# Fitting a minibinder to a Eubacteriales aspartyl protease

The surface this binder covers on an aspartyl protease from Eubacteriales is built around an exposed strand edge. Beside it lie a patch of aromatic and aliphatic side chains, a short helix carrying an aspartate, and several loops.

The target sequence is: MRITCRDGLLFISLEVSYQGGKKTVDNVVINTGASRTVISPDAVAEIGIKYGPGDRIVGAYGIGGQQYAFEKQVEGIRFGPFRVGACNVDFGLIDPEGNINGLLGLDLLMQAGVVIDLKNLLFYEGL

The starting minibinder, 90 residues long, is: MRELTFSANLEGAFDDPVELFKRIARKAAARGITMLGMLISEDEDGEPILHLRFVAENGELFRVTIDDLSGEPVDDVIDRALDEVAELAA

Backbone model:
Amino acid sequence: MRITCRDGLLFISLEVSYQGGKKTVDNVVINTGASRTVISPDAVAEIGIKYGPGDRIVGAYGIGGQQYAFEKQVEGIRFGPFRVGACNVDFGLIDPEGNINGLLGLDLLMQAGVVIDLKNLLFYEGL
Amino acid sequence: MRELTFSANLEGAFDDPVELFKRIARKAAARGITMLGMLISEDEDGEPILHLRFVAENGELFRVTIDDLSGEPVDDVIDRALDEVAELAA
């Protein structure tokens, strides 16, 4: 899978599956410095991902400040050759300008077993 | 996306930010508006800025920004902001 490098950040796309809907989320930053994956709710509102009473709310420091996200279980996340089944993902604002649609964190990067090739800007499966 | 800006007294507003999130979400839901997120940043002087994102019942996205430049209680400003979102989305 190809990585786009711009503005000092590494970008990919991922697909979210939720309640029978699927949405491709562009402008997702690979963030090995984050323990949790966060997706902007703007990017996935059309497939029905939205805050509901009783959802767990978590705080995190992010690129744009202190964010407060809600957590949902999604049916799957796909990026390049990697597929992760049902998992919990945080949904919250990442930056005030809304130019970043997600932060792909260690939770999904490690579960998928990725190799990030910074020389070639590639994303592939480890052995 | 529609952008709205307001000013409030944010002193003490972030003492329990999870409760603030939930309270804003309840106020929005009462108006048919869905809370999408909350973010707290700082201006050049280190003063807090509250950023809120909503989706209205018609599917329209709203960005609401509240700075710390007024003495008005934050809950009154949030109510006014949500009333304006509801009116604009009508």
């Amino acid at each position: 899978m190809r990585i786009t490098c711009r503005d000092g950040l590494l970008f990919i796309s991922l697909e979210v599956s939720y309640q029978g809907g699927k949405k491709t989320v562009d402008n997702v930053v690979i963030n090995t410095g984050a323990s949790r994956t966060v997706i902007s709710p703007d990017a996935v509102a059309e497939i029905g991902i939205k805050y509901g009473p009783g959802d767990r709310i978590v705080g995190a420091y992010g690129i744009g400040g202190q964010q407060y996200a809600f957590e949902k279980q999604v049916e799957g996340i796909r990026f390049g050759p990697f597929r992760v089944g049902a998992c919990n993902v945080d949904f919250g604002l990442i930056d005030p300008e809304g130019n970043i649609n997600g932060l792909l964190g260690l939770d999904l990067l490690m579960q998928a077993g990725v190799v990030i090739d910074l020389k070639n800007l590639l994303f592939y499966e480890g052995l | 996306m529609r952008e709205l800006t307001f000013s409030a007294n944010l002193e003490g507003a972030f003492d329990d930010p999870v409760e603030l999130f939930k309270r804003i979400a309840r106020k929005a839901a009462a108006r048919g508006i869905t809370m999408l997120g909350m973010l707290i940043s700082e201006d050049e002087d280190g003063e807090p800025i509250l950023h809120l994102r909503f989706v209205a019942e018609n599917g329209e996205l709203f960005r609401v920004t509240i700075d710390d430049l007024s003495g008005e209680p934050v809950d009154d400003v949030i109510d006014r902001a949500l009333d304006e979102v509801a009116e604009l989305a009508a």

At the start, the binder's second strand pairs with that edge, M38 and I40 making backbone hydrogen bonds to target Y68 and Q66. Its first helix covers target Y51, I57 and Y68, and its R53 forms a salt bridge with target D42. All structures and outcomes here are computed predictions, plausible but untested by experiment.

## The central strands and first helix

Q: Round 1 applies L36->M + V55->I to the starting binder. What do two conservative edits do?

A: The variant outperforms the start in silico and becomes the current lead. On the second strand, M36 keeps leucine's contact with target P41 and also reaches K50, perhaps because it is longer and more flexible. On the third, I55 grazes target A45, where valine had no steady partner. Binder L39 adds target G65 and Q67. Neither edit can be credited alone.

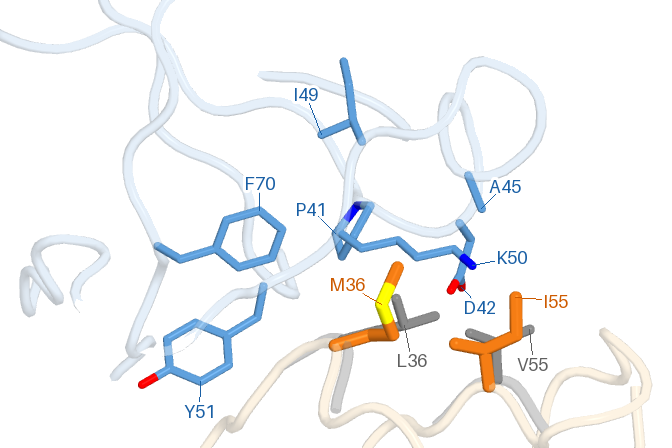
L36->M + V55->I near target P41, A45 and K50, with old side chains gray, new ones orange and target residues blue. Dashes in these pictures mark polar contacts in a single prediction; the text goes by what most predictions agree on, which may be fewer bonds.

Q: Round 2 tries F21->W + K22->H + G37->A, on the first helix and second strand. What follows?

A: Predicted affinity is higher, and all three edits carry forward. W21 retains phenylalanine's contacts with target Y51, I57 and Y68 and extends to A69 and F70. A37 rests against target L93, which glycine only skimmed, while H22 loosens lysine's contact with target I57. Fuller nonpolar packing is a plausible cause, though the edits are not separated.

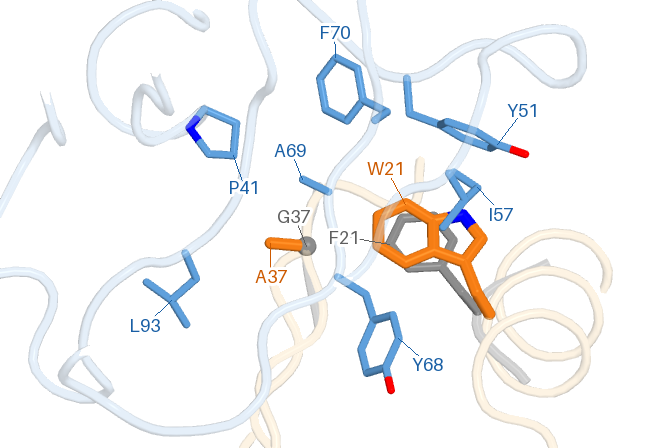
F21->W + G37->A among target Y51, I57, Y68, F70 and L93.

## The strand edge and its flanks

Q: Binder I40 pairs with the target through its backbone. How does I40->A fare in round 3?

A: It is expected to be a weaker binder than the current lead. The hydrogen bond to target Q66 survives, but binder W21 loses target A69 and binder L39 loses target D95. Isoleucine favors strand conformations, so it may help position its neighbors.

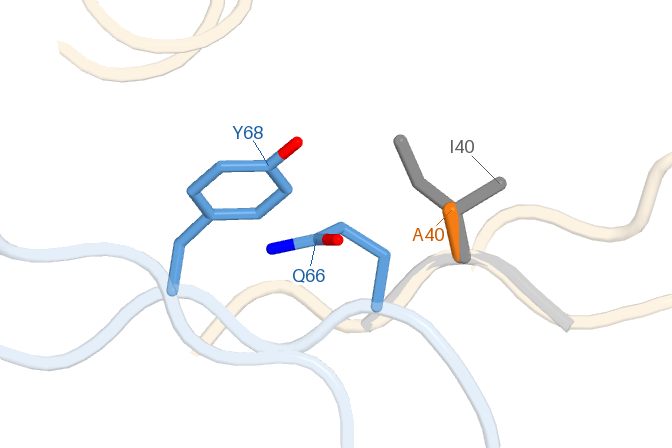
I40->A beside target Q66 and Y68.

Q: Round 4 introduces charges with A25->R + M36->E + L39->E. How does the interface respond?

A: Predicted affinity is far lower, and the binder cannot be placed reliably. In the current lead, A25 only brushes target Y51, but M36 meets target P41 and K50, and L39 nestles among target G64, G65, Q67, L93, D95 and P96. Burying charge at these sites is probably costly, especially near target D95.

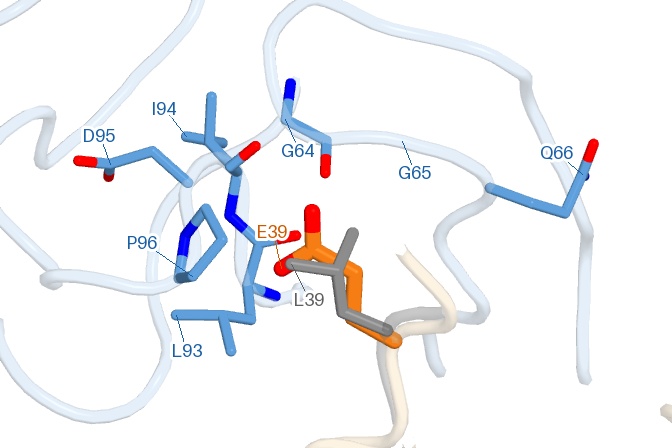
L39->E, laid onto the earlier design's pose, near target G64, L93, D95 and P96.

Q: What about W21->D + L39->Y + R53->P in round 5?

A: This variant underperforms badly in silico, with no dependable binding arrangement. It removes the ring covering target Y51, I57 and Y68, enlarges the side chain facing target L93, and gives up the salt bridge to target D42. Proline may also distort the third strand. Any of these could contribute.

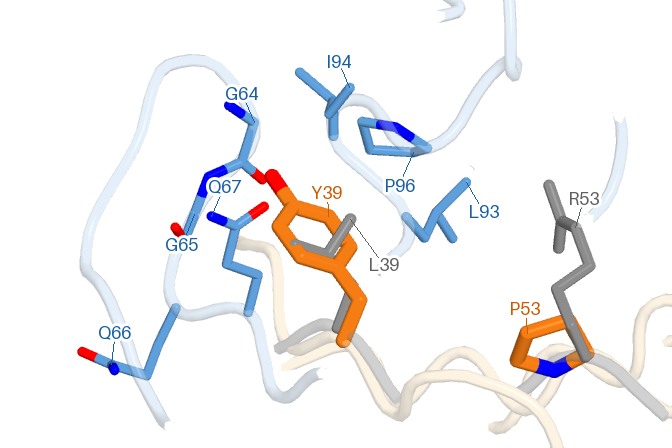
L39->Y + R53->P, laid onto the earlier design's pose, near target G64, Q67, L93 and P96.

Q: Round 6 puts M35->K + A37->F on the second strand. Which way does the prediction move?

A: Sharply toward weaker predicted binding, leaving the placement uncertain. Before the edits, M35 lies lightly against target Y51 and A37 sits on target L93. A phenyl ring may not fit where a methyl group does, although the new lysine could also matter.

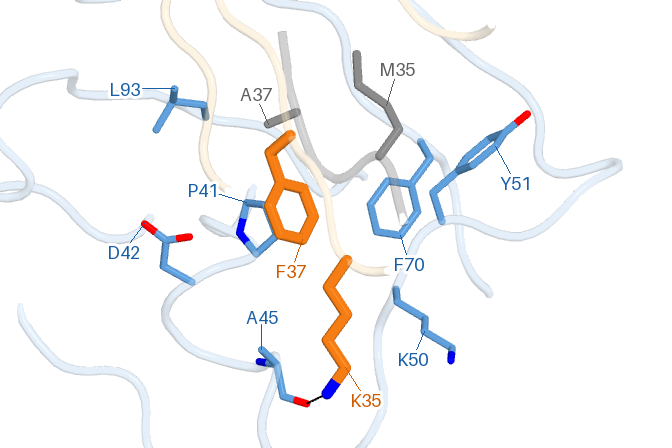
M35->K + A37->F with target P41, Y51, F70 and L93.

Q: How does P17->L + T34->K + M36->W perform in round 7?

A: A much weaker binder is expected, and no trustworthy complex emerges. The replaced residues all touch the target: P17 at Y68, T34 at Y51, and M36 at P41 and K50. Tryptophan may crowd that last site, but this round cannot single it out.

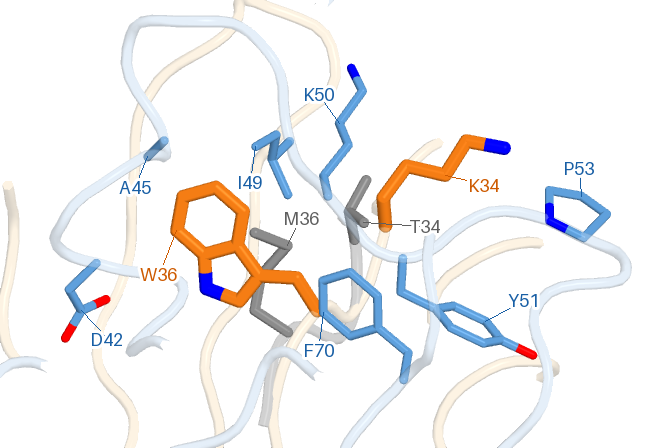
T34->K + M36->W near target D42, I49, K50 and Y51.

Q: Round 8 combines H22->N + L39->F + R63->M. What is the result?

A: It falls far behind the current lead in silico. F39 picks up target Q66 but loses leucine's contacts with D95 and P96. On the fourth strand, M63 lacks arginine's hydrogen bond to the backbone of target E97, and binder R53 loses its bond to target P96. N22 stays peripheral, like histidine. The pattern suggests a loosened hold on the target's D95 to E97 loop.

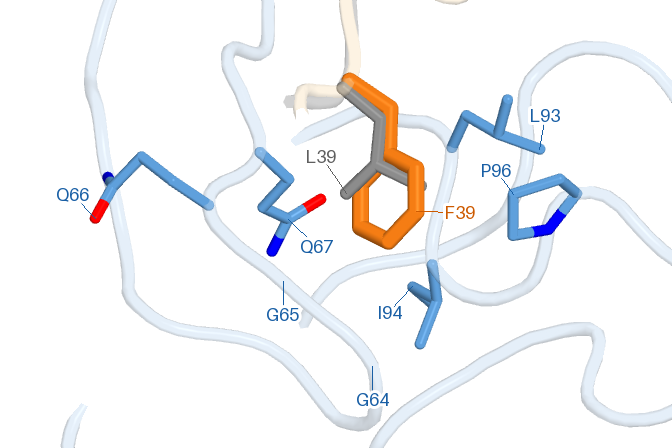
L39->F among target G64, G65, Q66, Q67, L93 and P96.

## Around target P41, D42 and L93

Q: In round 9, what does M36->E do by itself?

A: It lowers predicted affinity. E36 still touches target P41 but loses K50, and its carboxylate lies close to target D42. A nearby lysine might seem to invite an acid, yet repulsion from the aspartate appears to matter more.

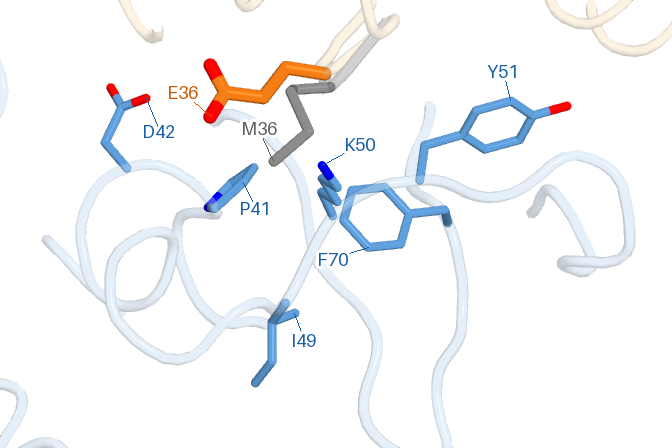
M36->E beside target P41, D42 and K50.

Q: And M36->F, a nonpolar edit at the same position, in round 10?

A: Predicted affinity drops steeply, and the complex is too uncertain to read contacts from. Leucine, methionine and even glutamate can be seated against target P41, whereas neither design with a ring here is placed reliably. The site probably needs a slender, adaptable side chain.

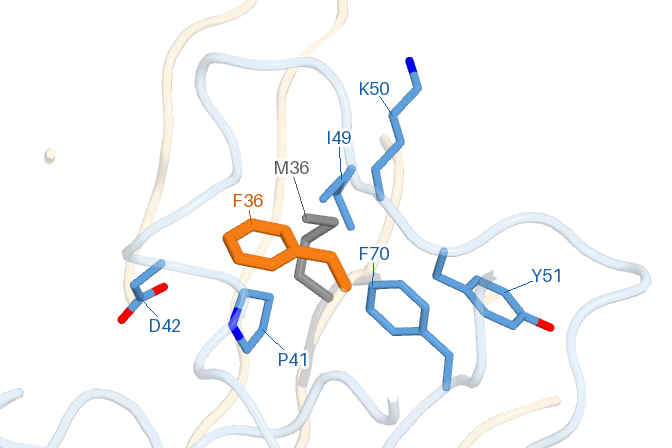
M36->F near target P41, K50, Y51 and F70.

Q: Round 11 makes the second strand more polar with A37->S + S41->D. What happens?

A: The design underperforms by a wide margin in silico. S37 still meets target L93, and binder residue 41 stays at the fringe near target G64, but binder L39 loses target G64 and D95. These modest shifts do not fully explain the drop; a buried hydroxyl or the added charge may contribute.

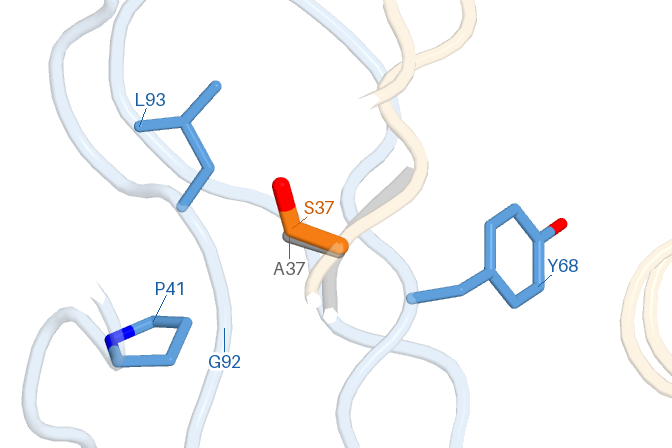
A37->S with target P41, Y68, G92 and L93.

Q: Round 12 changes the residues facing target D42 through M1->Y + R53->F + L61->H. How does it compare?

A: It is expected to bind more weakly than the current lead. F53 keeps target L93 but forfeits the D42 salt bridge and the hydrogen bond to the P96 backbone. Y1 touches target D42 more faintly than methionine did. H61 gains a hydrogen bond to that aspartate, apparently too little to compensate.

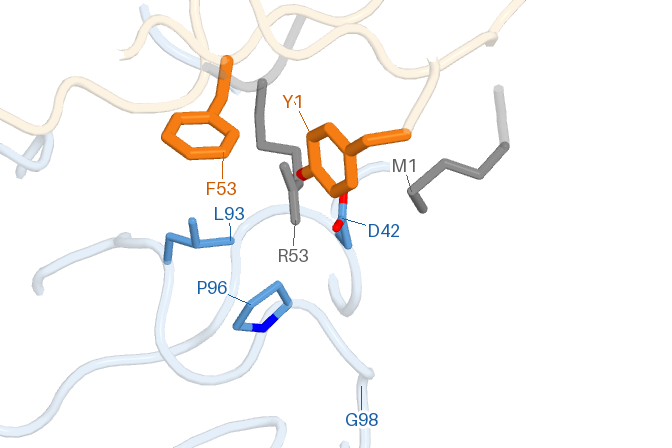
M1->Y + R53->F near target D42, L93 and P96.

## The aromatic patch around target Y51

Q: Round 13 swaps a ring for a flexible chain with W21->M. What is the effect?

A: Modelled affinity is much lower. M21 retains target I57 and Y68 but loses Y51, A69 and F70. Binder H22 and A25 settle closer to the target without making up the difference. This lone edit suggests that tryptophan's broad face matters for spanning the patch.

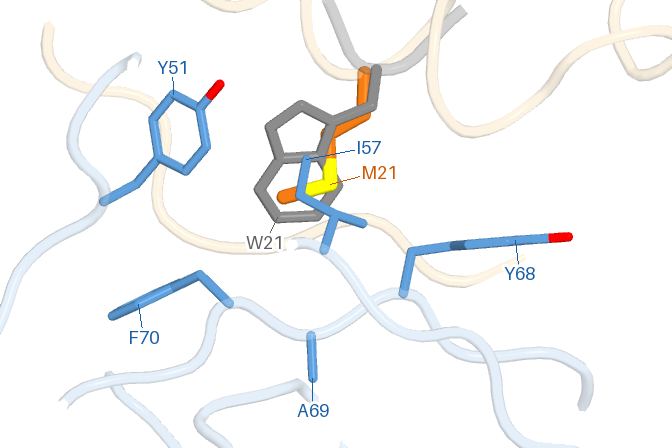
W21->M against target Y51, I57, Y68, A69 and F70.

Q: What does M35->I, on the second strand, bring in round 14?

A: A stronger binder is expected, and this becomes the current lead. I35 presses against target Y51, which methionine only brushed, although binder R53 loses its hydrogen bond to target P96. The branched, less mobile side chain may suit the strand and offer the ring a firmer surface.

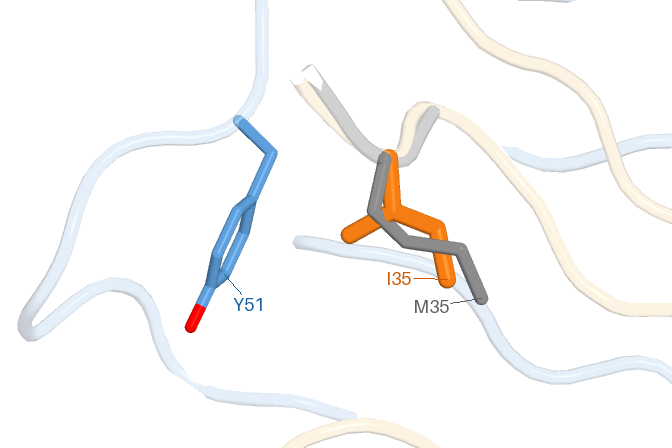
M35->I beside target Y51.

## Beyond the rim of the interface

Q: Round 15 removes a charge from a binder loop with D68->N. Does it matter?

A: Predicted affinity is essentially unchanged, so the current lead stays. Neither aspartate nor asparagine makes a lasting target contact here.

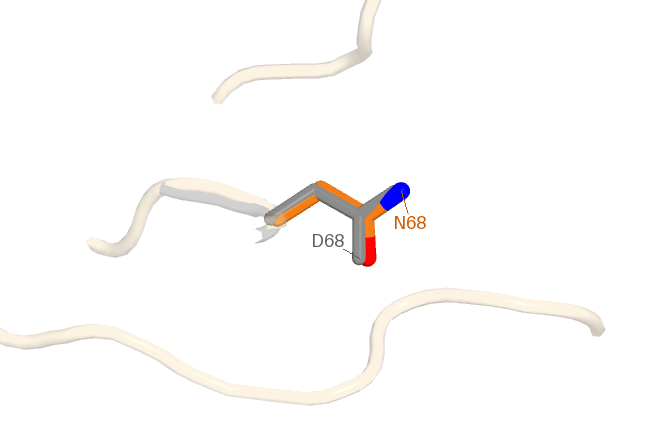
D68->N on the binder, with no target residue close enough to draw.

Q: Round 16 trims a side chain on the binder's third strand with I49->V. How does it do?

A: It performs about equally in silico and is not kept. Neither side chain steadily touches the target, and the binder seems to tolerate the smaller one.

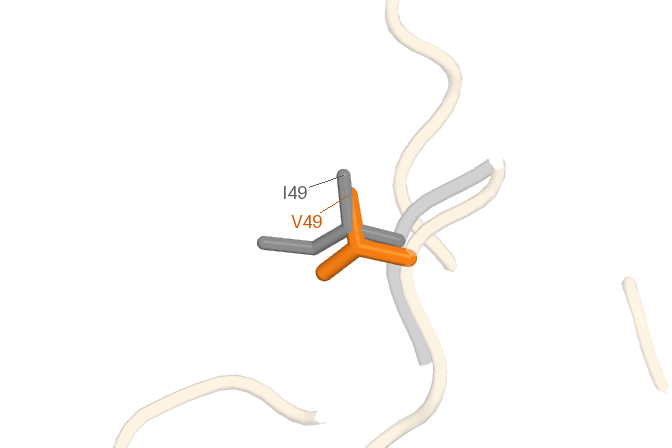
I49->V on the binder, with no target residue close enough to draw.

## The whole interface

The best design comes from round 14 and far outperforms the start in silico, with a confidently modelled interface. It carries F21->W + K22->H + M35->I + L36->M + G37->A + V55->I.

Its sequence is: MRELTFSANLEGAFDDPVELWHRIARKAAARGITIMAMLISEDEDGEPILHLRFIAENGELFRVTIDDLSGEPVDDVIDRALDEVAELAA

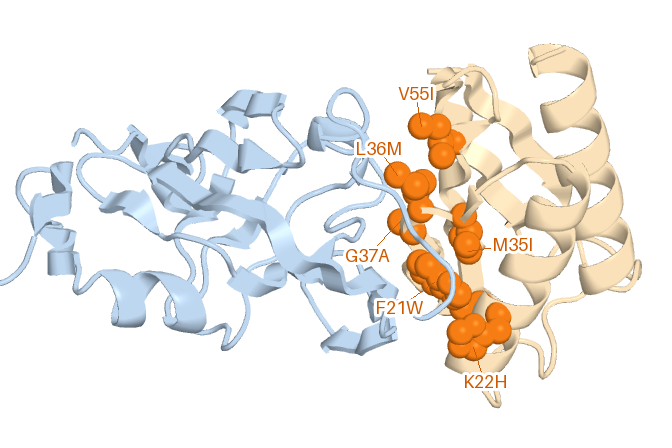
The final complex, with the target pale blue, the binder pale orange and side chains that differ from the start as orange spheres.

The predictions favor a binder strand paired with target Q66 and Y68 and lined with closely sized nonpolar residues. That means branched I35 on target Y51, flexible M36 between target P41 and K50, small A37 on target L93, L39 among the target loops, and isoleucine over alanine at 40. They also favor a broad tryptophan at binder position 21 across the aromatic patch, and arginine at 53 opposite target D42.

Single edits argue against shrinking binder residues 21 or 40 and against an acid or aromatic ring at 36. Less certainly, since the edits come in combinations, the predictions disfavor bulk or polarity at 37, charge or rings at 39, and removing the arginines at 53 and 63.